A binder for this site on the ParE-like toxin domain-containing protein from Enterobacterales has to deal with mixed chemistry in a small space. A short hydrophobic stretch lies near an arginine-rich helix and glycine-containing loops that carry charges of both signs. Covering the greasy part can force nearby polar groups to give up water, and they then need new partners.

The target's sequence: MKPVILMPGLQVPRSAPPSCQKKAKEQVRRFRRGERNYKHLHVKGKHAPGRAWMKIDIGTSWRLLSRNSGDDWELLTHERYNNELWK

The starting design, a helical minibinder of 93 residues: MSERVQRVYEEMAEDLRELTELLSAKEPDREALRRILRKLGEKHARFRREKALGEGTEGFSPEEKEQYEDLRVWPNYTFSRLKRRAERYLRRQ

Predicted complex (target, then binder):
Amino acid sequence: MKPVILMPGLQVPRSAPPSCQKKAKEQVRRFRRGERNYKHLHVKGKHAPGRAWMKIDIGTSWRLLSRNSGDDWELLTHERYNNELWK
Amino acid sequence: MSERVQRVYEEMAEDLRELTELLSAKEPDREALRRILRKLGEKHARFRREKALGEGTEGFSPEEKEQYEDLRVWPNYTFSRLKRRAERYLRRQ
Repeated sequence: MKPVILMPGLQVPRSAPPSCQKKAKEQVRRFRRGERNYKHLHVKGKHAPGRAWMKIDIGTSWRLLSRNSGDDWELLTHERYNNELWK
Repeated sequence: MSERVQRVYEEMAEDLRELTELLSAKEPDREALRRILRKLGEKHARFRREKALGEGTEGFSPEEKEQYEDLRVWPNYTFSRLKRRAERYLRRQ
């Protein structure tokens, strides 16, 4: 099945609770308004010029991940997010 | 997303993917880059003008208006960064 495009530049898993999806949309909108609601990630072997990895926390169980300096975001469970960082 | 917002998103996403693919080549095709930059630039300028004039969302439901605004903001990040890379390459002579 295709991933769910919740809004332009935001993908979410179909299993994400509606409240989590709503929070993810709001955080991406805050980011796009210039708010510094994110943290830079320094992932060994995955950093490239112009392609900064960033995260935004959604509670304790979910994370928004960008691999391209906030151009596109993917909502992940905390477990899936950790797996992406350690690959 | 509403069908009309999704159609515009898909067209823009396709153009941005083309730009990304062109920039990934060992020797990017300069004329293709200029062409796609003009195409994306015209679309981006139209979004900015619509927003400045309060146009482009006549008759939209509140939900569609929200979706369209998300769509109009999205290229500010993706296109701006790719455009800077493409322009830097095109200046190398």

Nothing here was measured at the bench: every structure and outcome is a computed prediction. Each variant was made from the best design so far, the incumbent, and compared with it.

At the start, the binder's M1 and Y9, along with L71 and W74 on its third helix, gathered around the target's P8 and neighboring residues. The binder's E66 and D70 paired with the target's R29, while Y77 and T78 rested against the target's D71.

The first variant was Y9R, in the binder's first helix, where the tyrosine lay against the target's I5 and P8. Predicted affinity fell far below the incumbent's. The variant had no reliable binding pose, so there were no new contacts to read. Isoleucine and proline offer a ring a nonpolar resting place, and arginine probably could not reproduce that fit.

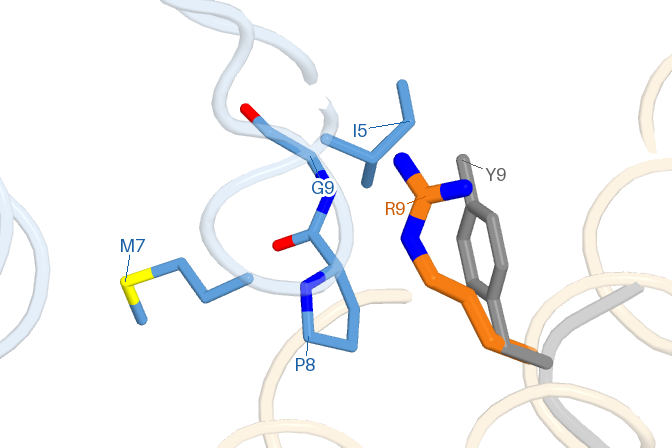
Y9R laid onto the earlier design's pose, with the old side chain in gray, the new one in orange and the target's I5, M7, P8 and G9 in blue. In every panel, a dashed line is a polar contact in that particular model; only those that persist from model to model count as bonds in the text.

Y77H changed a tyrosine on the binder's third helix that touched the target's D71. Relative to the incumbent, it made the predicted interaction weaker. The histidine sat against the target's F31 and R32 instead, and the binder's Y9 lost touch with I5. The shorter side chain seemed a poorer match for the space beside the D71 loop.

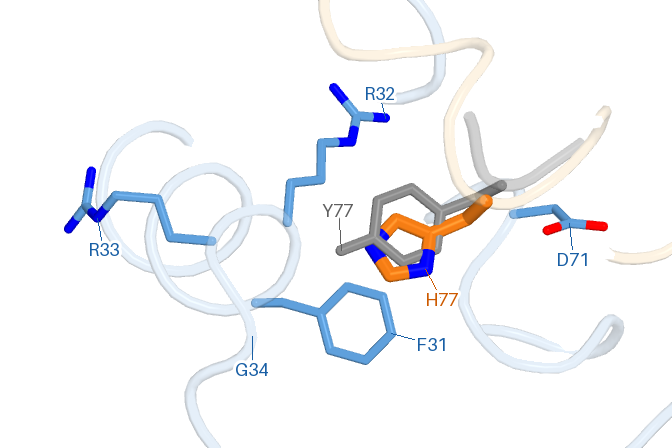
Y77H with the target's F31, R32, R33, G34 and D71.

Y77W put a larger ring in place of the same tyrosine beside D71. Versus the incumbent, it was predicted to bind worse. The tryptophan leaned on the target's F31, and the binder's T78 lost its backbone hydrogen bond with D71. Both replacements had left D71, suggesting that tyrosine's particular shape mattered more than size.

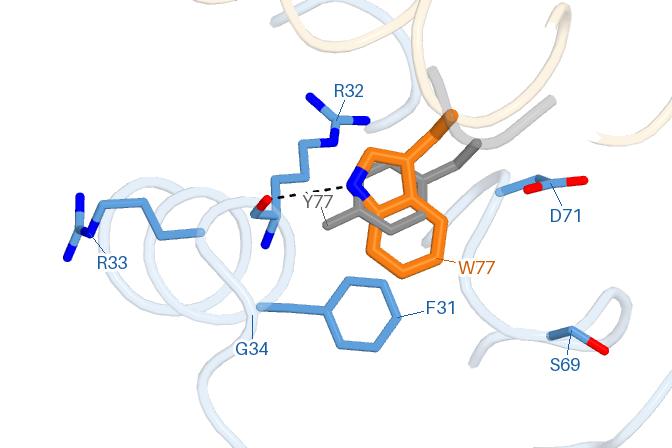
Y77W with the target's F31, R32, R33, G34, S69 and D71.

L71R replaced a third-helix leucine of the binder that rested on the target's P8. When it was modeled, the complex was severely destabilized, and no dependable pose emerged. A long, charged side chain was probably a poor substitute for a compact nonpolar one against the proline ring.

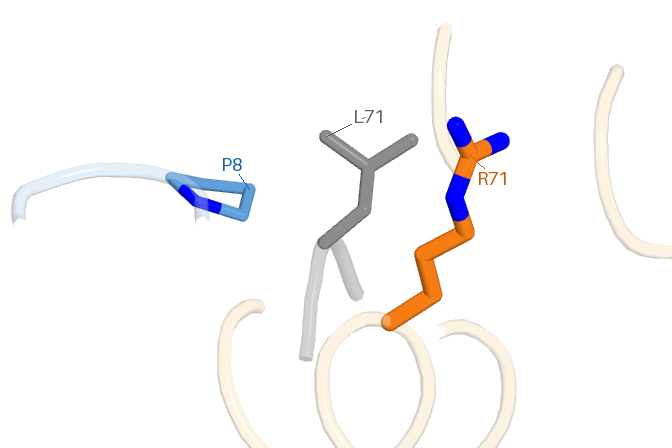
L71R beside the target's P8.

V73E altered a valine on the binder's third helix that touched the target's R32. Predicted affinity increased, and this variant became the incumbent. The glutamate itself held no lasting contact, but the binder shifted its position. Its Y77 now touched the target's G70 and hydrogen-bonded to the backbone of S69, and its E66 formed a salt bridge with the target's K25. In exchange, the binder gave up the packing of M1 on P8 and of E66 on R29, as well as T78's backbone hydrogen bond with D71. Negative charge near an arginine-rich helix may have favored the new seating.

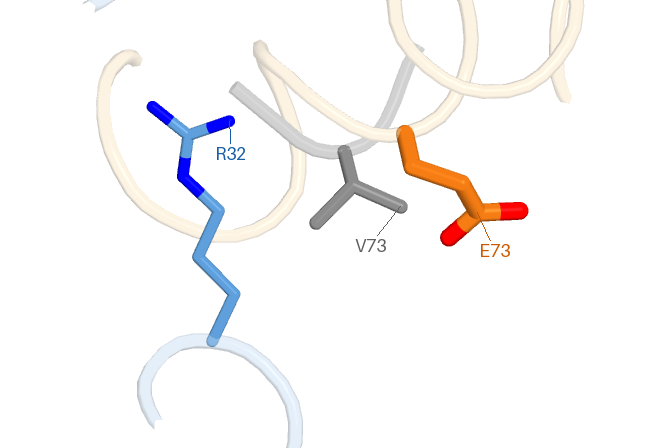
V73E beside the target's R32.

Y9K, made on this new background, replaced the binder tyrosine that still covered the target's I5 and P8. The predicted interaction became far weaker than the incumbent's, with no credible pose. Like arginine, lysine offered a flexible chain and a charge where a flat ring had apparently fitted well.

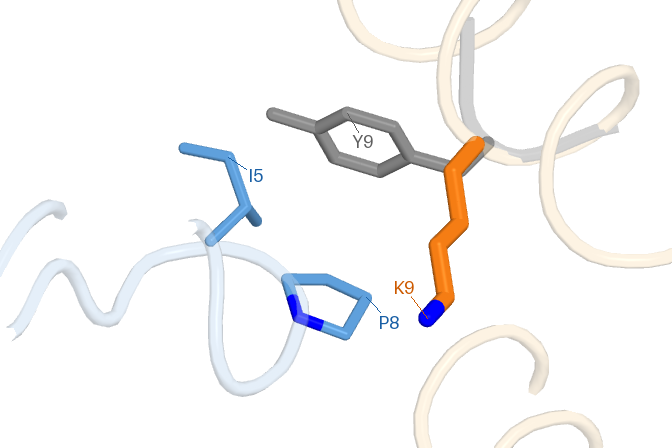
Y9K laid onto the earlier design's pose, with the target's I5 and P8.

L71W exchanged the binder's leucine on the target's P8 for a bulky aromatic. It was predicted to bind far worse than the incumbent, and the complex found no convincing arrangement. Taken with L71R, this suggested a tight space, in which even a hydrophobic side chain could be too large.

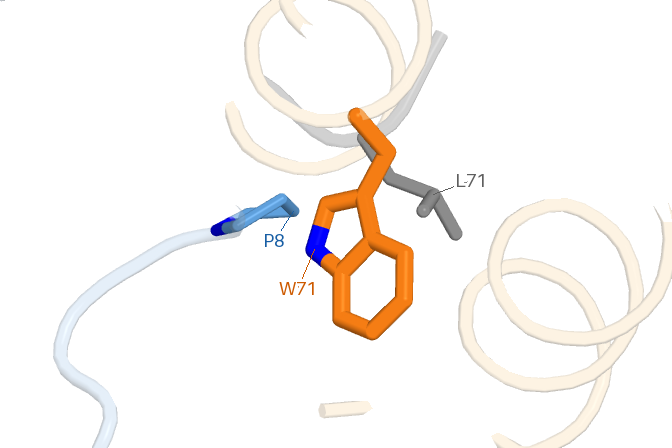
L71W beside the target's P8.

Y9F removed only the hydroxyl from the binder's ring on the target's I5 and P8. The modeled complex was strongly destabilized, again leaving no reliable pose. Packing alone did not explain this, since phenylalanine keeps the ring. The position seemed to need the whole tyrosine, hydroxyl included.

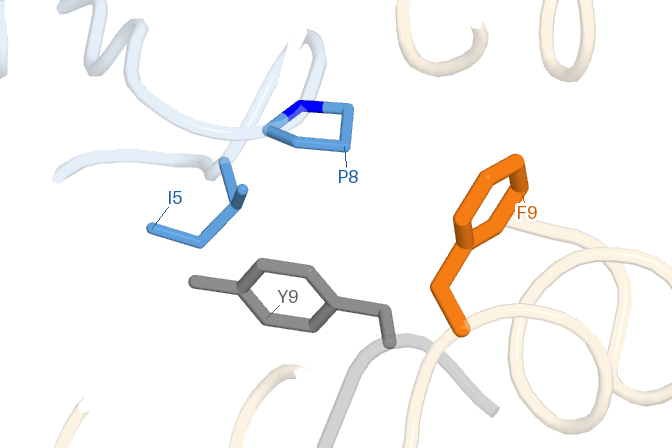
Y9F laid onto the earlier design's pose, with the target's I5 and P8.

Y77L replaced a binder tyrosine that by now touched the target's F31, G70 and D71 and hydrogen-bonded to the S69 backbone. Predicted affinity decreased against the incumbent. Leucine kept only F31, although elsewhere the binder's M1 regained P8 and its W74 regained R32. Tyrosine apparently spanned the gap between the target's helix and loop, which a shorter side chain with no polar tip could not do.

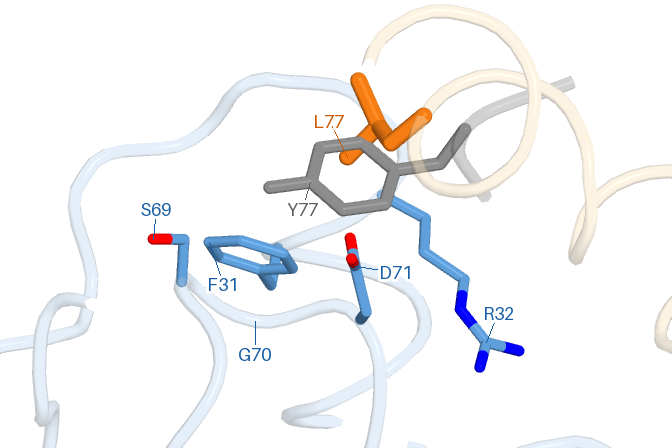
Y77L with the target's F31, R32, S69, G70 and D71.

W74V shrank a third-helix tryptophan of the binder that lay on the target's P8. Relative to the incumbent, the predicted interaction was far weaker, and no pose could be trusted. Proline rings stack well on aromatic faces, and valine probably left much of this one uncovered.

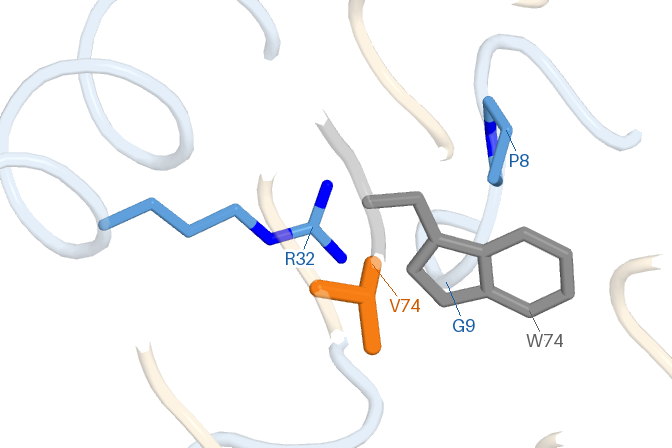
W74V with the target's P8, G9 and R32.

T78K changed the binder's third-helix threonine that touched the target's D71. This variant was predicted to bind worse than the incumbent. The lysine reached the target's D72 and made a salt bridge, and there was added packing of the binder's M1 on P8, E66 on R29 and Y77 on R32. But Y77 lost both G70 and its hydrogen bond to S69. An exposed ion pair often earns little in water, and this one may not have repaid the loosened hold on the loop.

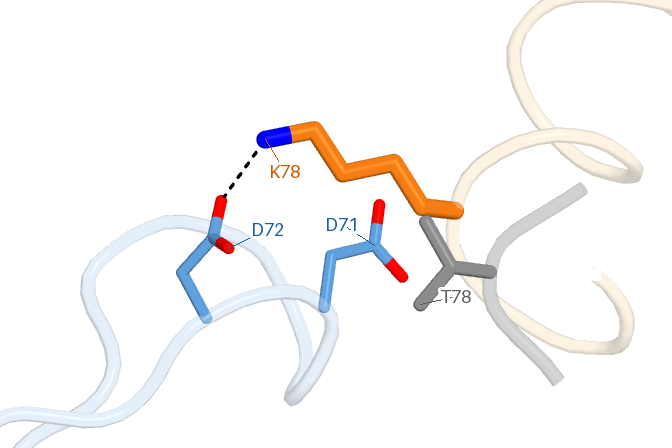
T78K with the target's D71 and D72.

Y9E put an acid in place of the binder's tyrosine over the target's I5 and P8. When it was modeled, the complex was greatly destabilized and had no well-defined pose. Charges of both signs had now fared as badly as phenylalanine, which pointed to a need for both ring and hydroxyl.

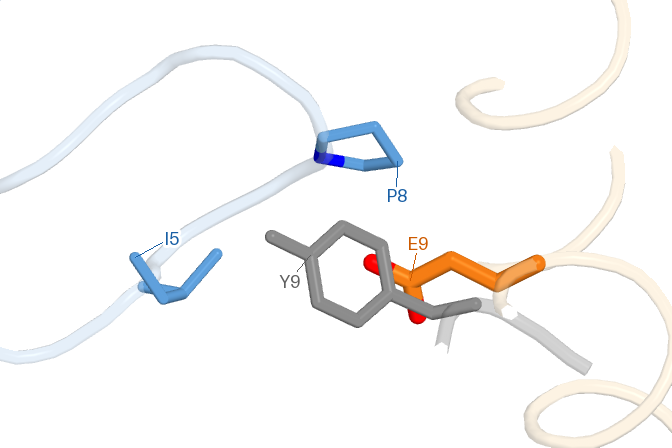
Y9E with the target's I5 and P8.

R81Q replaced an arginine on the binder's third helix that formed a salt bridge with the target's D71 and hydrogen-bonded to the backbone of G50. Predicted affinity dropped steeply from the incumbent's, and no reliable pose remained. Glutamine can donate hydrogen bonds but is shorter and neutral, so it probably could not tie those target loops together.

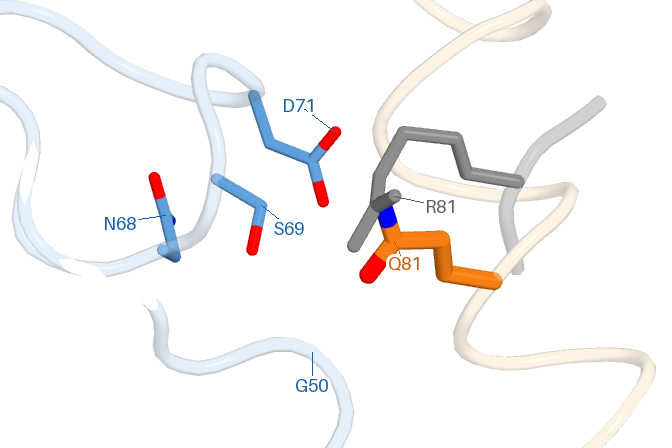
R81Q with the target's G50, N68, S69 and D71.

D70S changed a third-helix aspartate of the binder that touched the target's M7 and paired with R29. It made the predicted interaction far weaker than the incumbent's. The pose moved, and the serine hydrogen-bonded to the target's R32. The binder's M1 settled onto I5, M7 and P8, but its Y9 left I5, its W74 left P8 and its E66 lost K25. The salt bridge to R29 had probably helped hold the aromatic side chains in register.

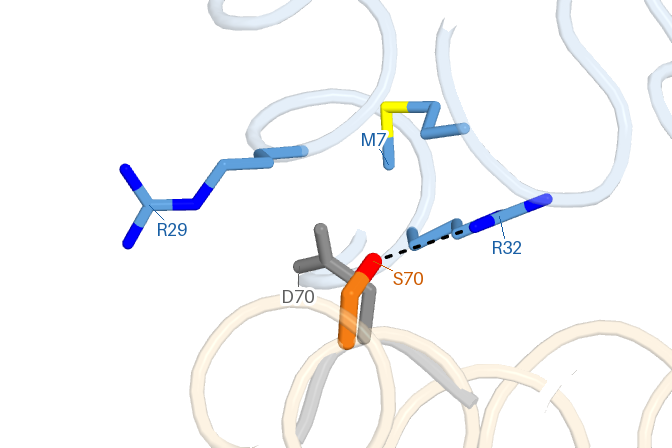
D70S, with the old binder laid onto the new pose, and the target's M7, R29 and R32.

S24E changed a serine in the binder's first helix that had no lasting contact with the target. It was predicted to bind better and became the incumbent, with V73E retained. The glutamate formed a salt bridge with the target's R51, and no other contact was lost. It likely helped by supplying a countercharge at the rim, where the starting design had placed its own positive R85 close to R51.

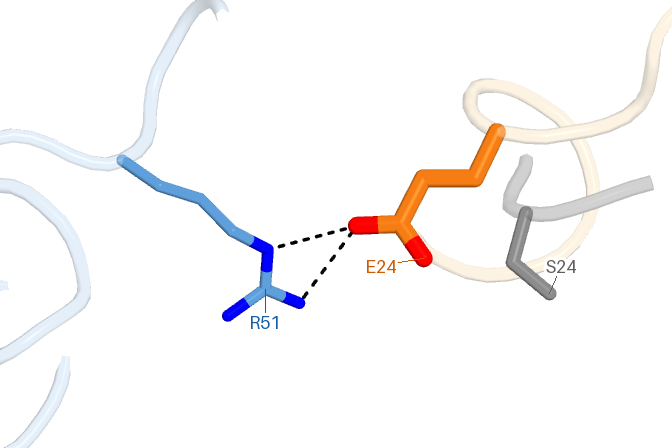
S24E beside the target's R51.

Y77L was tried again on the S24E/V73E background, where the binder's tyrosine touched the target's F31, R32 and G70 and bonded to the S69 backbone. The modeled complex was destabilized relative to the incumbent. Leucine again held only F31, while the binder's M1 picked up M7 and its T78 hydrogen-bonded to D71. As before, gains elsewhere did not seem to replace tyrosine's reach to the loop.

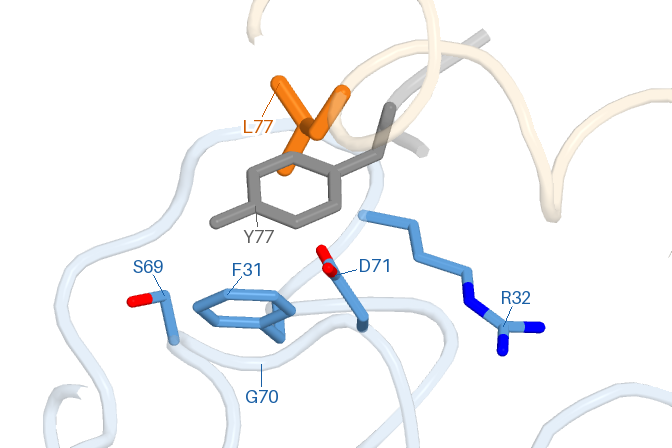
Y77L on the S24E/V73E background, with the target's F31, R32, S69, G70 and D71.

P75F replaced a proline within the binder's third helix that made no persistent contact with the target. Predicted affinity rose far above the incumbent's, and the change was kept. The phenylalanine did not engage the target either. Elsewhere, the binder's Y9 gained a hydrogen bond to the backbone of the target's G9, its M1 reached M7 and its E73 packed against R33, while E66 lost its bridge to K25. Proline lacks the amide hydrogen that a helix needs, so removing it may have steadied the helix carrying most of the interface. With only one replacement tried, that effect could not be separated from any contribution of the new ring.

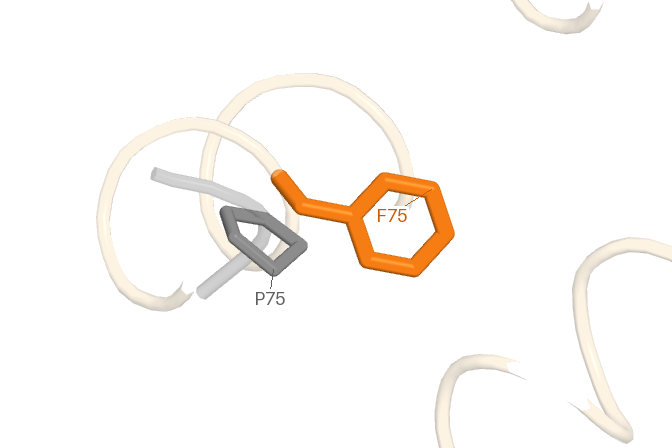
P75F, with no target residue close enough to be drawn.

The best design overall was S24E/V73E/P75F, which had a confidently modeled interface and was predicted to bind far better than the start.

Its sequence: MSERVQRVYEEMAEDLRELTELLEAKEPDREALRRILRKLGEKHARFRREKALGEGTEGFSPEEKEQYEDLREWFNYTFSRLKRRAERYLRRQ

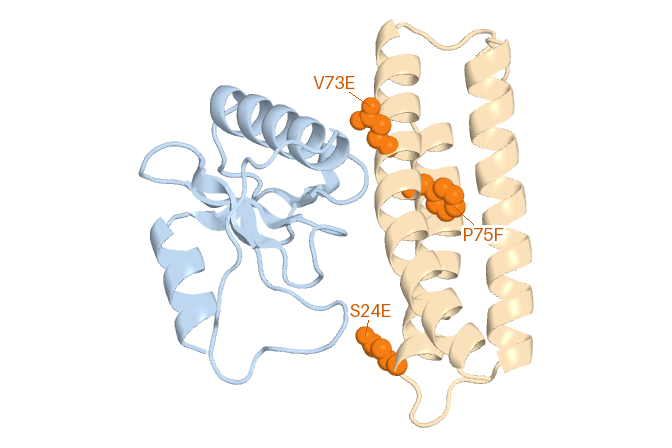
The whole final complex, with the target in pale blue, the binder in pale orange and the side chains that differ from the start as orange spheres.

The predictions favored a close-fitting cover over the target's P8, made from tyrosine at binder position 9, leucine at 71 and tryptophan at 74. Y9's hydrogen bond to the target's G9 in the final design offered a possible reason why its hydroxyl mattered. They also favored tyrosine at binder position 77, reaching from the target's F31 to the S69 backbone, a small threonine over lysine at 78, and arginine at 81 to link the target's D71 and G50.

Around that core, the predictions favored acids facing the target's arginines: binder D70, accompanied by E66, at R29, E73 at R33 and E24 at R51. They argued against charge on the hydrophobic patch, extra bulk at binder position 71, a small side chain at 74, neutralizing 70 or 81, and buying a new salt bridge at the expense of Y77's hold on the loop. Behind the interface, they favored phenylalanine over proline at binder position 75, most plausibly because this target is better served by an uninterrupted third helix.